Design review of a minibinder against DNA-directed RNA polymerase subunit Rpo11 from Nitrososphaerota

Target sequence: MEVQLGDLTKKEANLTILGGDIGVMYIIQDEILKSSSTQFAGVIARHPLTDELYMRVVSNNPLKDIIKATNTVIEGAAELKKLLVSKIKVK

Starting binder: SRARRIRRLAREFLRSGRRISWRNFRRFLRENGVRLSPSEARAYRQAVRVVARVAGEDSEALADLLFYFGQARDFSDQLLAQ

Here is the predicted structure of the unmutated complex.
Amino acid sequence: MEVQLGDLTKKEANLTILGGDIGVMYIIQDEILKSSSTQFAGVIARHPLTDELYMRVVSNNPLKDIIKATNTVIEGAAELKKLLVSKIKVK
Amino acid sequence: SRARRIRRLAREFLRSGRRISWRNFRRFLRENGVRLSPSEARAYRQAVRVVARVAGEDSEALADLLFYFGQARDFSDQLLAQ
């Protein structure tokens, strides 16, 4: 996928995401929203037949918050792997 | 869409009964007209390694894990390259 920074300030980040999955981006959005410093986090598809997604985040440090949330989601996927291995062993 | 196509092909790969390896997954995508970018290849190579350690009966769950990890990893790498 390709990620392009749009308008960026101290408190707001706007991203265009080409070739990303909106379901995965909603998971990242939900993770961003867990922080009390987040004023806004949203992801939209401009057109239902394209891979062009927009993410907007308003917080005290929006790029840091997006990176941190994404890393937490990656780590959560790794923890799901451990649970699946445990289920296989119990069977 | 490219993301939907990769997700669909990940499901087909896991259902195929082929050995779960990076080489087999990458070849499967190419046979179906998908060529990963260098950043996508790095992300999905890591995803395949995760999935290969838990290969089992639930191919749909393993395909979703493959796709989910690959997407999130690629997004992180692309954002950091900015």

All structures and effects on binding described here are computed predictions, not measurements.

Mutant 1. The F69->Y/A72->I variant is a keeper, predicted to bind better than the starting design. Both changes lie in the binder's fourth helix. Y69 rests against target I74 as phenylalanine did, while I72 reaches beyond I74 to target V24 and V73. Binder V50, L65 and Q71 lose some packing. Fuller coverage of a hydrophobic patch may explain the gain, though neither change is tested alone. This becomes the reference.

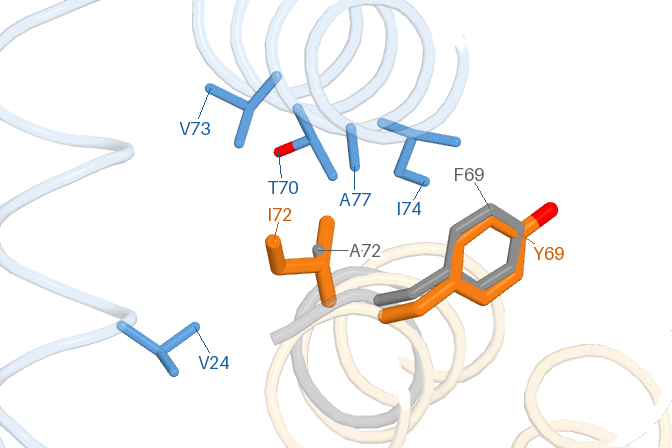
F69->Y/A72->I near target V24, V73 and I74, with old side chains gray, new ones orange and target residues blue. Each close-up shows one of several predicted models, with close polar atoms joined by dashes; the description keeps to bonds found in a majority of the models.

Mutant 2. E57->Q, in a binder loop, disfavors predicted binding. The glutamate has no consistent partner, the glutamine only grazes target L84, and binder L65 gains contact with target K81. These contacts do not explain the loss, and E57 stays.

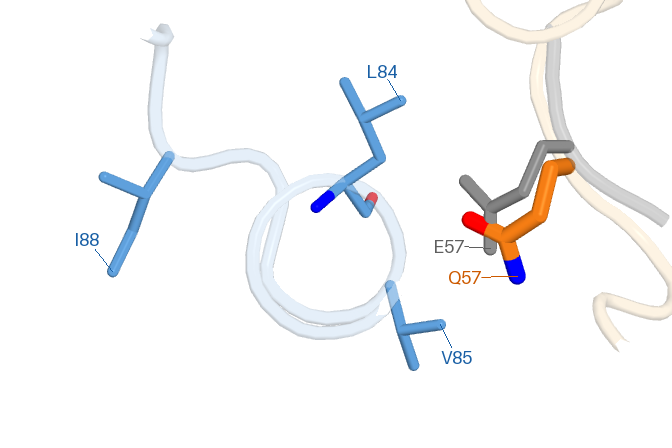
E57->Q near target L84, V85 and I88.

Mutant 3. In the model, Q78->Y performs far worse than the reference. Q78, late in the fourth helix, lies against V3 in a target strand. With tyrosine the binder cannot be placed reliably, which suggests that a rigid ring fits poorly where the slim, flexible amide sits.

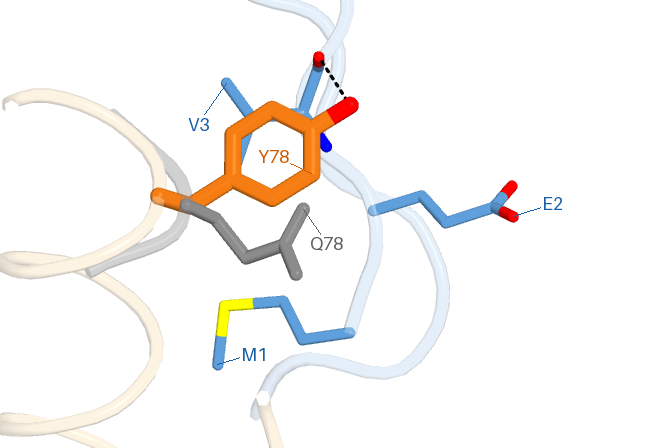
Q78->Y near target M1, E2 and V3.

Mutant 4. The Y44->I/F75->L variant is dropped, with much weaker predicted binding. Y44, in the third helix, makes no lasting target contact, whereas F75 fills a hydrophobic pocket formed by target M1, V3, L15, I17, M25, I28 and I66. The mutant has no dependable binding mode. Leucine may underfill the pocket, but the change at 44 could also disturb the binder's fold.

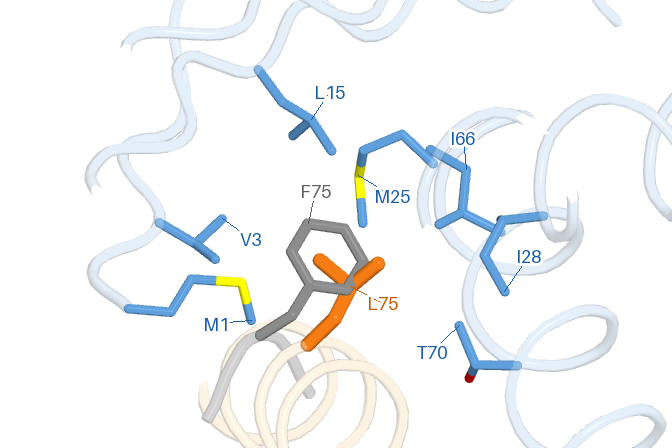
F75->L among target M1, V3, L15, M25, I28 and I66.

Mutant 5. Q71->N/F75->Y strongly disfavors binding in the prediction, leaving the binder's placement uncertain. In the reference, Q71 lies against target M1 and V24 and hydrogen-bonds to the backbone of target D21. Asparagine may be too short to do the same, and tyrosine would bring a hydroxyl into the nonpolar pocket around binder F75. Either could be responsible.

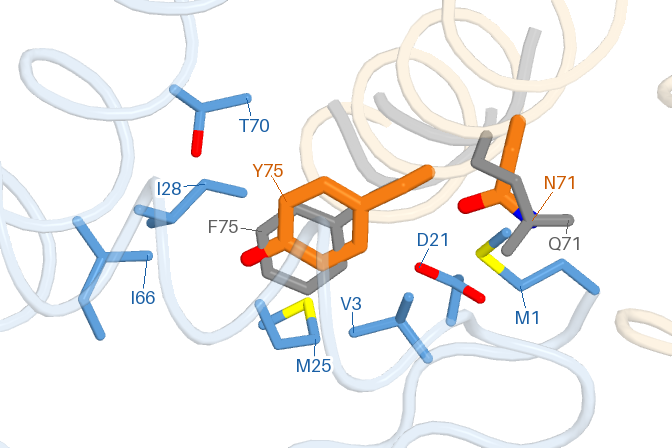
Q71->N/F75->Y near target M1, V3, D21, M25 and I28.

Mutant 6. S76->K is computed to perform worse than the reference. This fourth-helix serine sits lightly against target T70, N71 and I74. Lysine hydrogen-bonds to N71 and leans on I74, yet these firmer contacts bring no benefit. A small side chain may let the helices sit closer together.

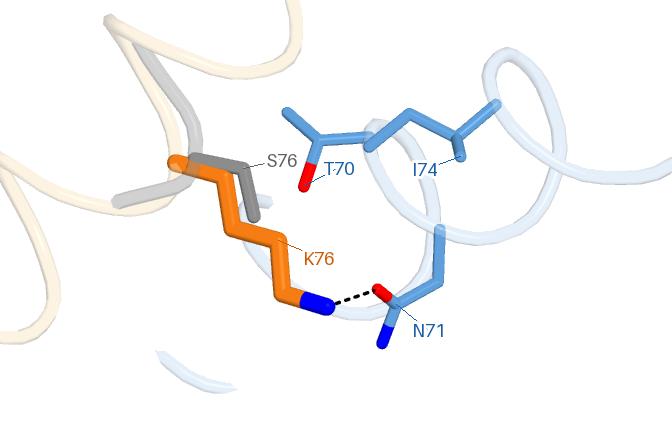
S76->K near target T70, N71 and I74.

Mutant 7. The R73->H variant is dropped, as it is expected to bind far less well. The arginine only brushes target I74. Histidine presses against that residue, while binder Y69, one turn away, loses its own contact there. The imidazole may displace a more useful interaction.

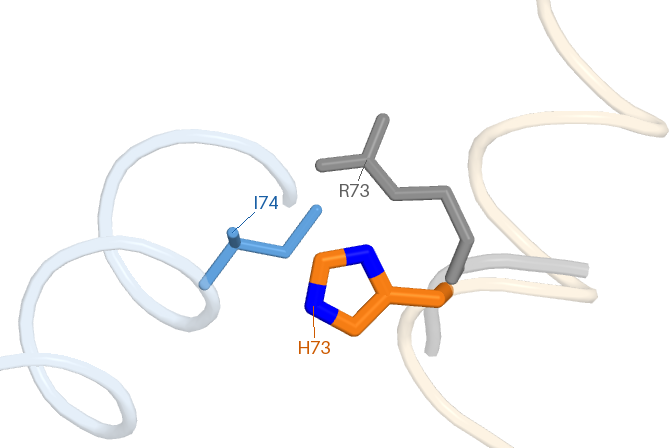
R73->H beside target I74.

Mutant 8. E40->Q, in the binder's third helix, disfavors modelled binding. E40 hydrogen-bonds to the backbone of target M1, whereas glutamine makes only glancing contact. The side chains are similar in size, so charge probably matters: a carboxylate suits the positive amino end of the target chain.

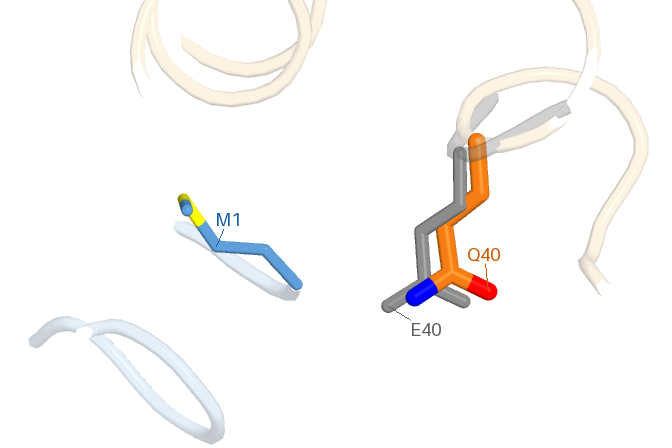
E40->Q beside target M1.

Mutant 9. Against the target, E40->L is predicted to perform far worse than the reference, and no reliable complex emerges. Leucine offers neither a charge nor a hydrogen-bonding side chain to target M1. That would explain why it fares even worse than glutamine, which is at least polar.

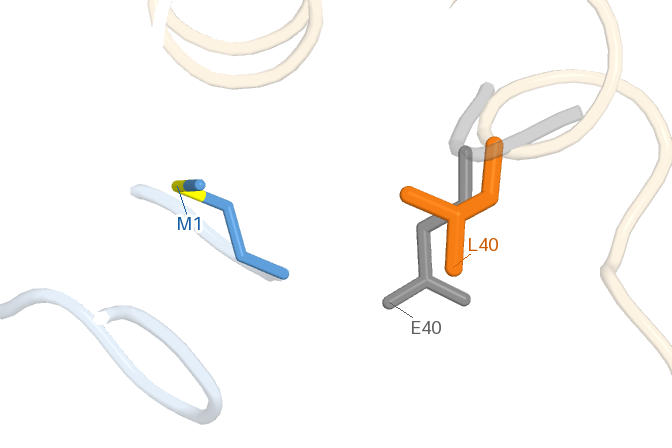
E40->L beside target M1.

Mutant 10. The Q71->E variant is a keeper, with better predicted binding. Glutamate retains the packing against target M1 and V24 but gives up the hydrogen bond to target D21. Binder I72 and F75 now meet target T70, and binder S76 hydrogen-bonds to it. Binder S1 loses its hydrogen bond to target D51, and binder D74 its packing on target M1. The gain may come from a reseated helix, or from added negative charge near the target's amino terminus. This is the new reference.

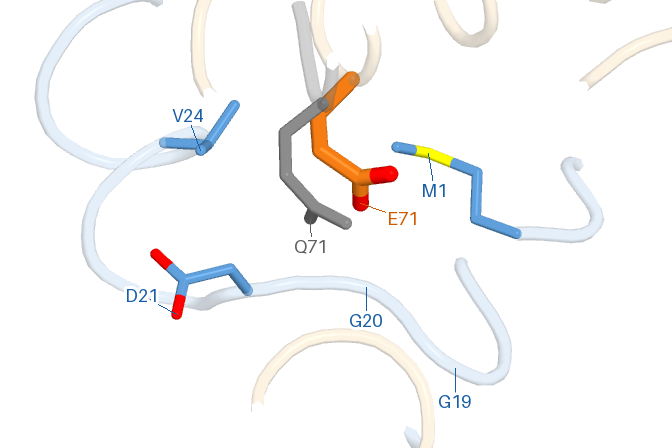
Q71->E near target M1, G20, D21 and V24.

Mutant 11. L62->D, early in the fourth helix, strongly favors predicted binding. Leucine has no regular contact with the target, but aspartate forms a salt bridge with target K81. Binder A61 also settles against that lysine, binder V54 makes a backbone hydrogen bond with it, and binder V50 meets target A77. The charge pair appears to secure this end of the interface. The reference now carries D62 along with Y69, E71 and I72.

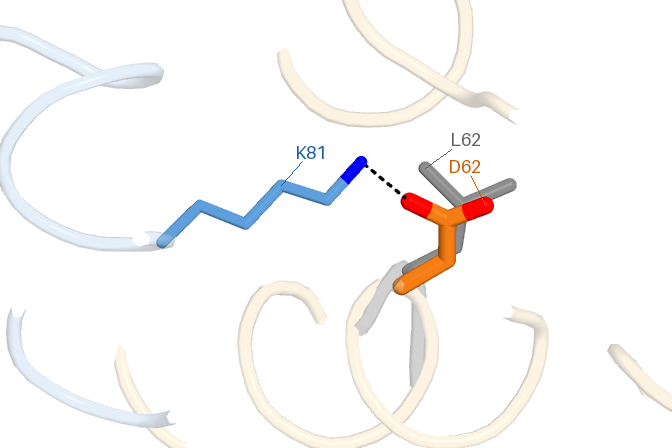
L62->D beside target K81.

Mutant 12. In the prediction, Y69->L performs far worse than the reference. Y69 now spans I74 and L80 on a target helix, and with leucine the model finds no convincing arrangement. Since phenylalanine and tyrosine are both accommodated here, the position seems to need a broad ring as well as hydrophobicity.

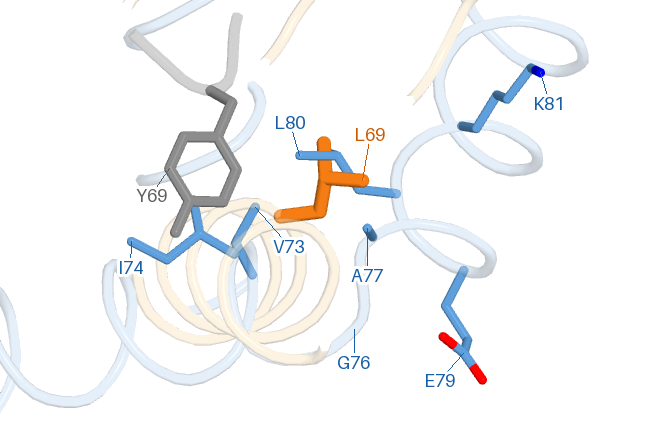
Y69->L laid onto the earlier design's pose, near target I74, A77 and L80.

Mutant 13. The L79->Y variant is dropped, with far poorer computed binding and no trustworthy placement. L79, near the end of the fourth helix, nestles among target L15, L63, I66 and I67. Tyrosine is probably too long for this aliphatic recess, which also offers little to its hydroxyl.

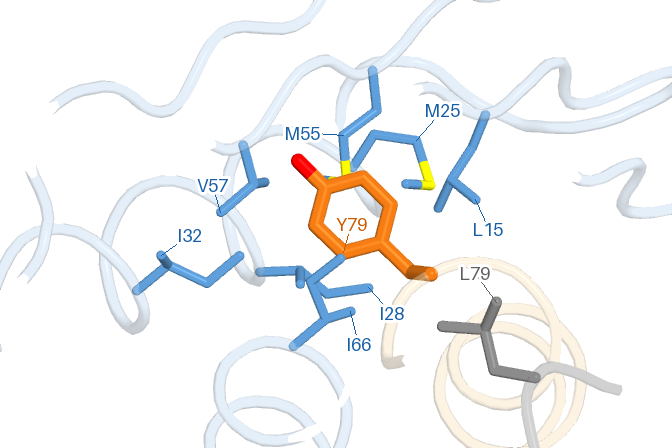
L79->Y laid onto the earlier design's pose, near target L15, I28, M55 and I66.

Mutant 14. Y69->I heavily disfavors predicted binding, and the complex is again poorly defined. Like leucine, isoleucine presumably lacks the reach and flat face needed to cover target I74 and L80. Both aliphatic replacements point toward an aromatic residue here.

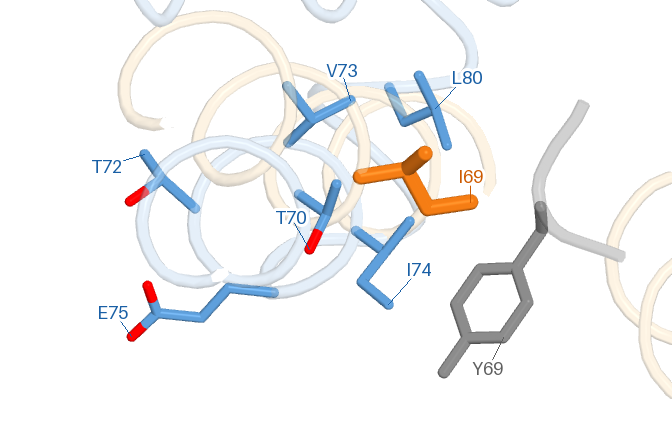
Y69->I laid onto the earlier design's pose, near target V73, I74 and L80.

Mutant 15. A55->L performs on par with the reference in the model. Either side chain at this loop position only skims target K81, so the extra bulk seems to find nothing to fill. A55 is retained.

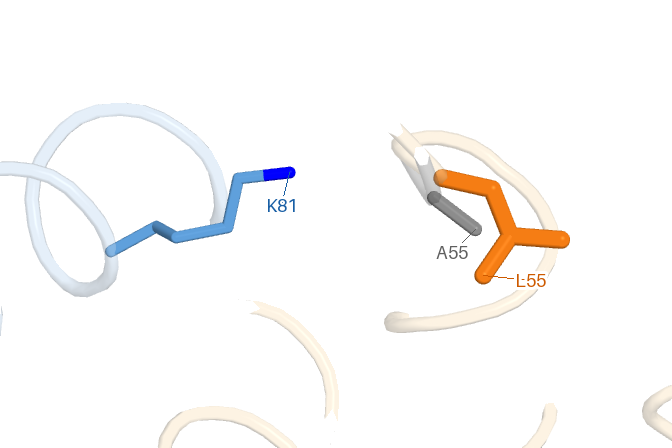
A55->L near target K81.

Mutant 16. The L79->W variant is dropped, being predicted to bind much worse. Leucine's fit among target L15, L63, I66 and I67 gives way to an unresolved binding mode. Tryptophan shares tyrosine's outcome despite being more hydrophobic, so size and shape are the likely limits.

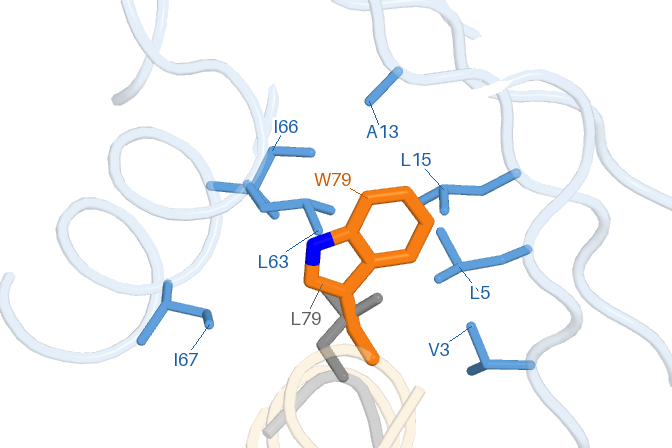
L79->W laid onto the earlier design's pose, near target L15, L63, I66 and I67.

Mutant 17. E71->F/D74->T sharply disfavors binding as modelled. F71 extends the contact with target M1 and V24 to target G20, D21 and M25, while T74 merely rests against M1, losing aspartate's hydrogen bond to its backbone. Binder I72 gains target V24 and binder Q82 bonds to the backbone of target V3, but binder R73 leaves target I74. Removing both acids near the target's amino terminus may outweigh the added packing, although the changes cannot be separated.

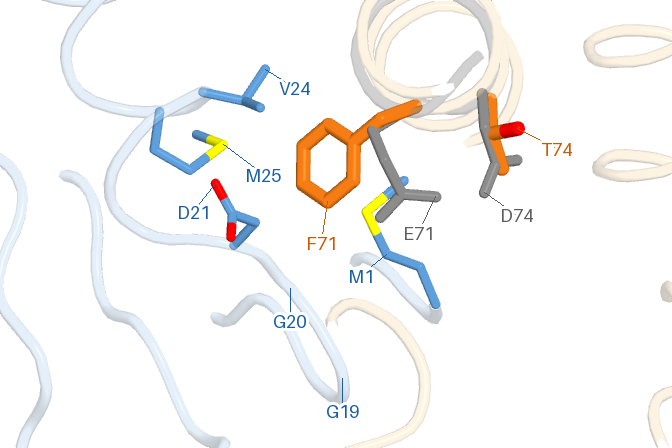
E71->F/D74->T near target M1, G20, D21, V24 and M25.

The best design is mutant 11, which carries L62->D/F69->Y/Q71->E/A72->I. It has a confidently modelled interface and is predicted to bind far better than the starting binder.

Final binder: SRARRIRRLAREFLRSGRRISWRNFRRFLRENGVRLSPSEARAYRQAVRVVARVAGEDSEADADLLFYYGEIRDFSDQLLAQ

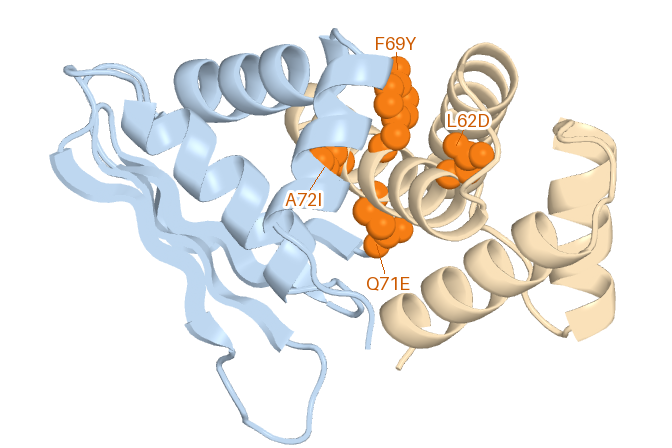
The whole final complex, with the target pale blue, the binder pale orange and side chains that differ from the start as orange spheres.

The predictions favor a binder whose fourth helix lays closely fitted hydrophobic side chains along the target. Binder F75 occupies the pocket around target V3, L15, I17, M25 and I28, and both replacements fare badly, though each comes with a second change. Position 79 favors leucine over large rings beside target L63, I66 and I67. Position 69 favors an aromatic ring across target I74 and L80. Binder I72 covers target I28, T70 and I74, while the untested F67, Y68 and L65 extend the contact over target V24, I27, L80 and L84.

At the edges, the model favors acidic binder residues: D62 paired with target K81, and E40, E71 and probably D74 around target M1. It also prefers a small serine at 76, bonded to target T70, and a glutamine at 78, bonded to the backbone of target M1 and V3. The changes to avoid are removing those acids or binder E57, placing large rings at 78 or 79, and using leucine or isoleucine at 69, histidine at 73 or lysine at 76. Added contact alone is a poor guide, since several mutants touch the target more at the changed position and are still predicted to bind worse.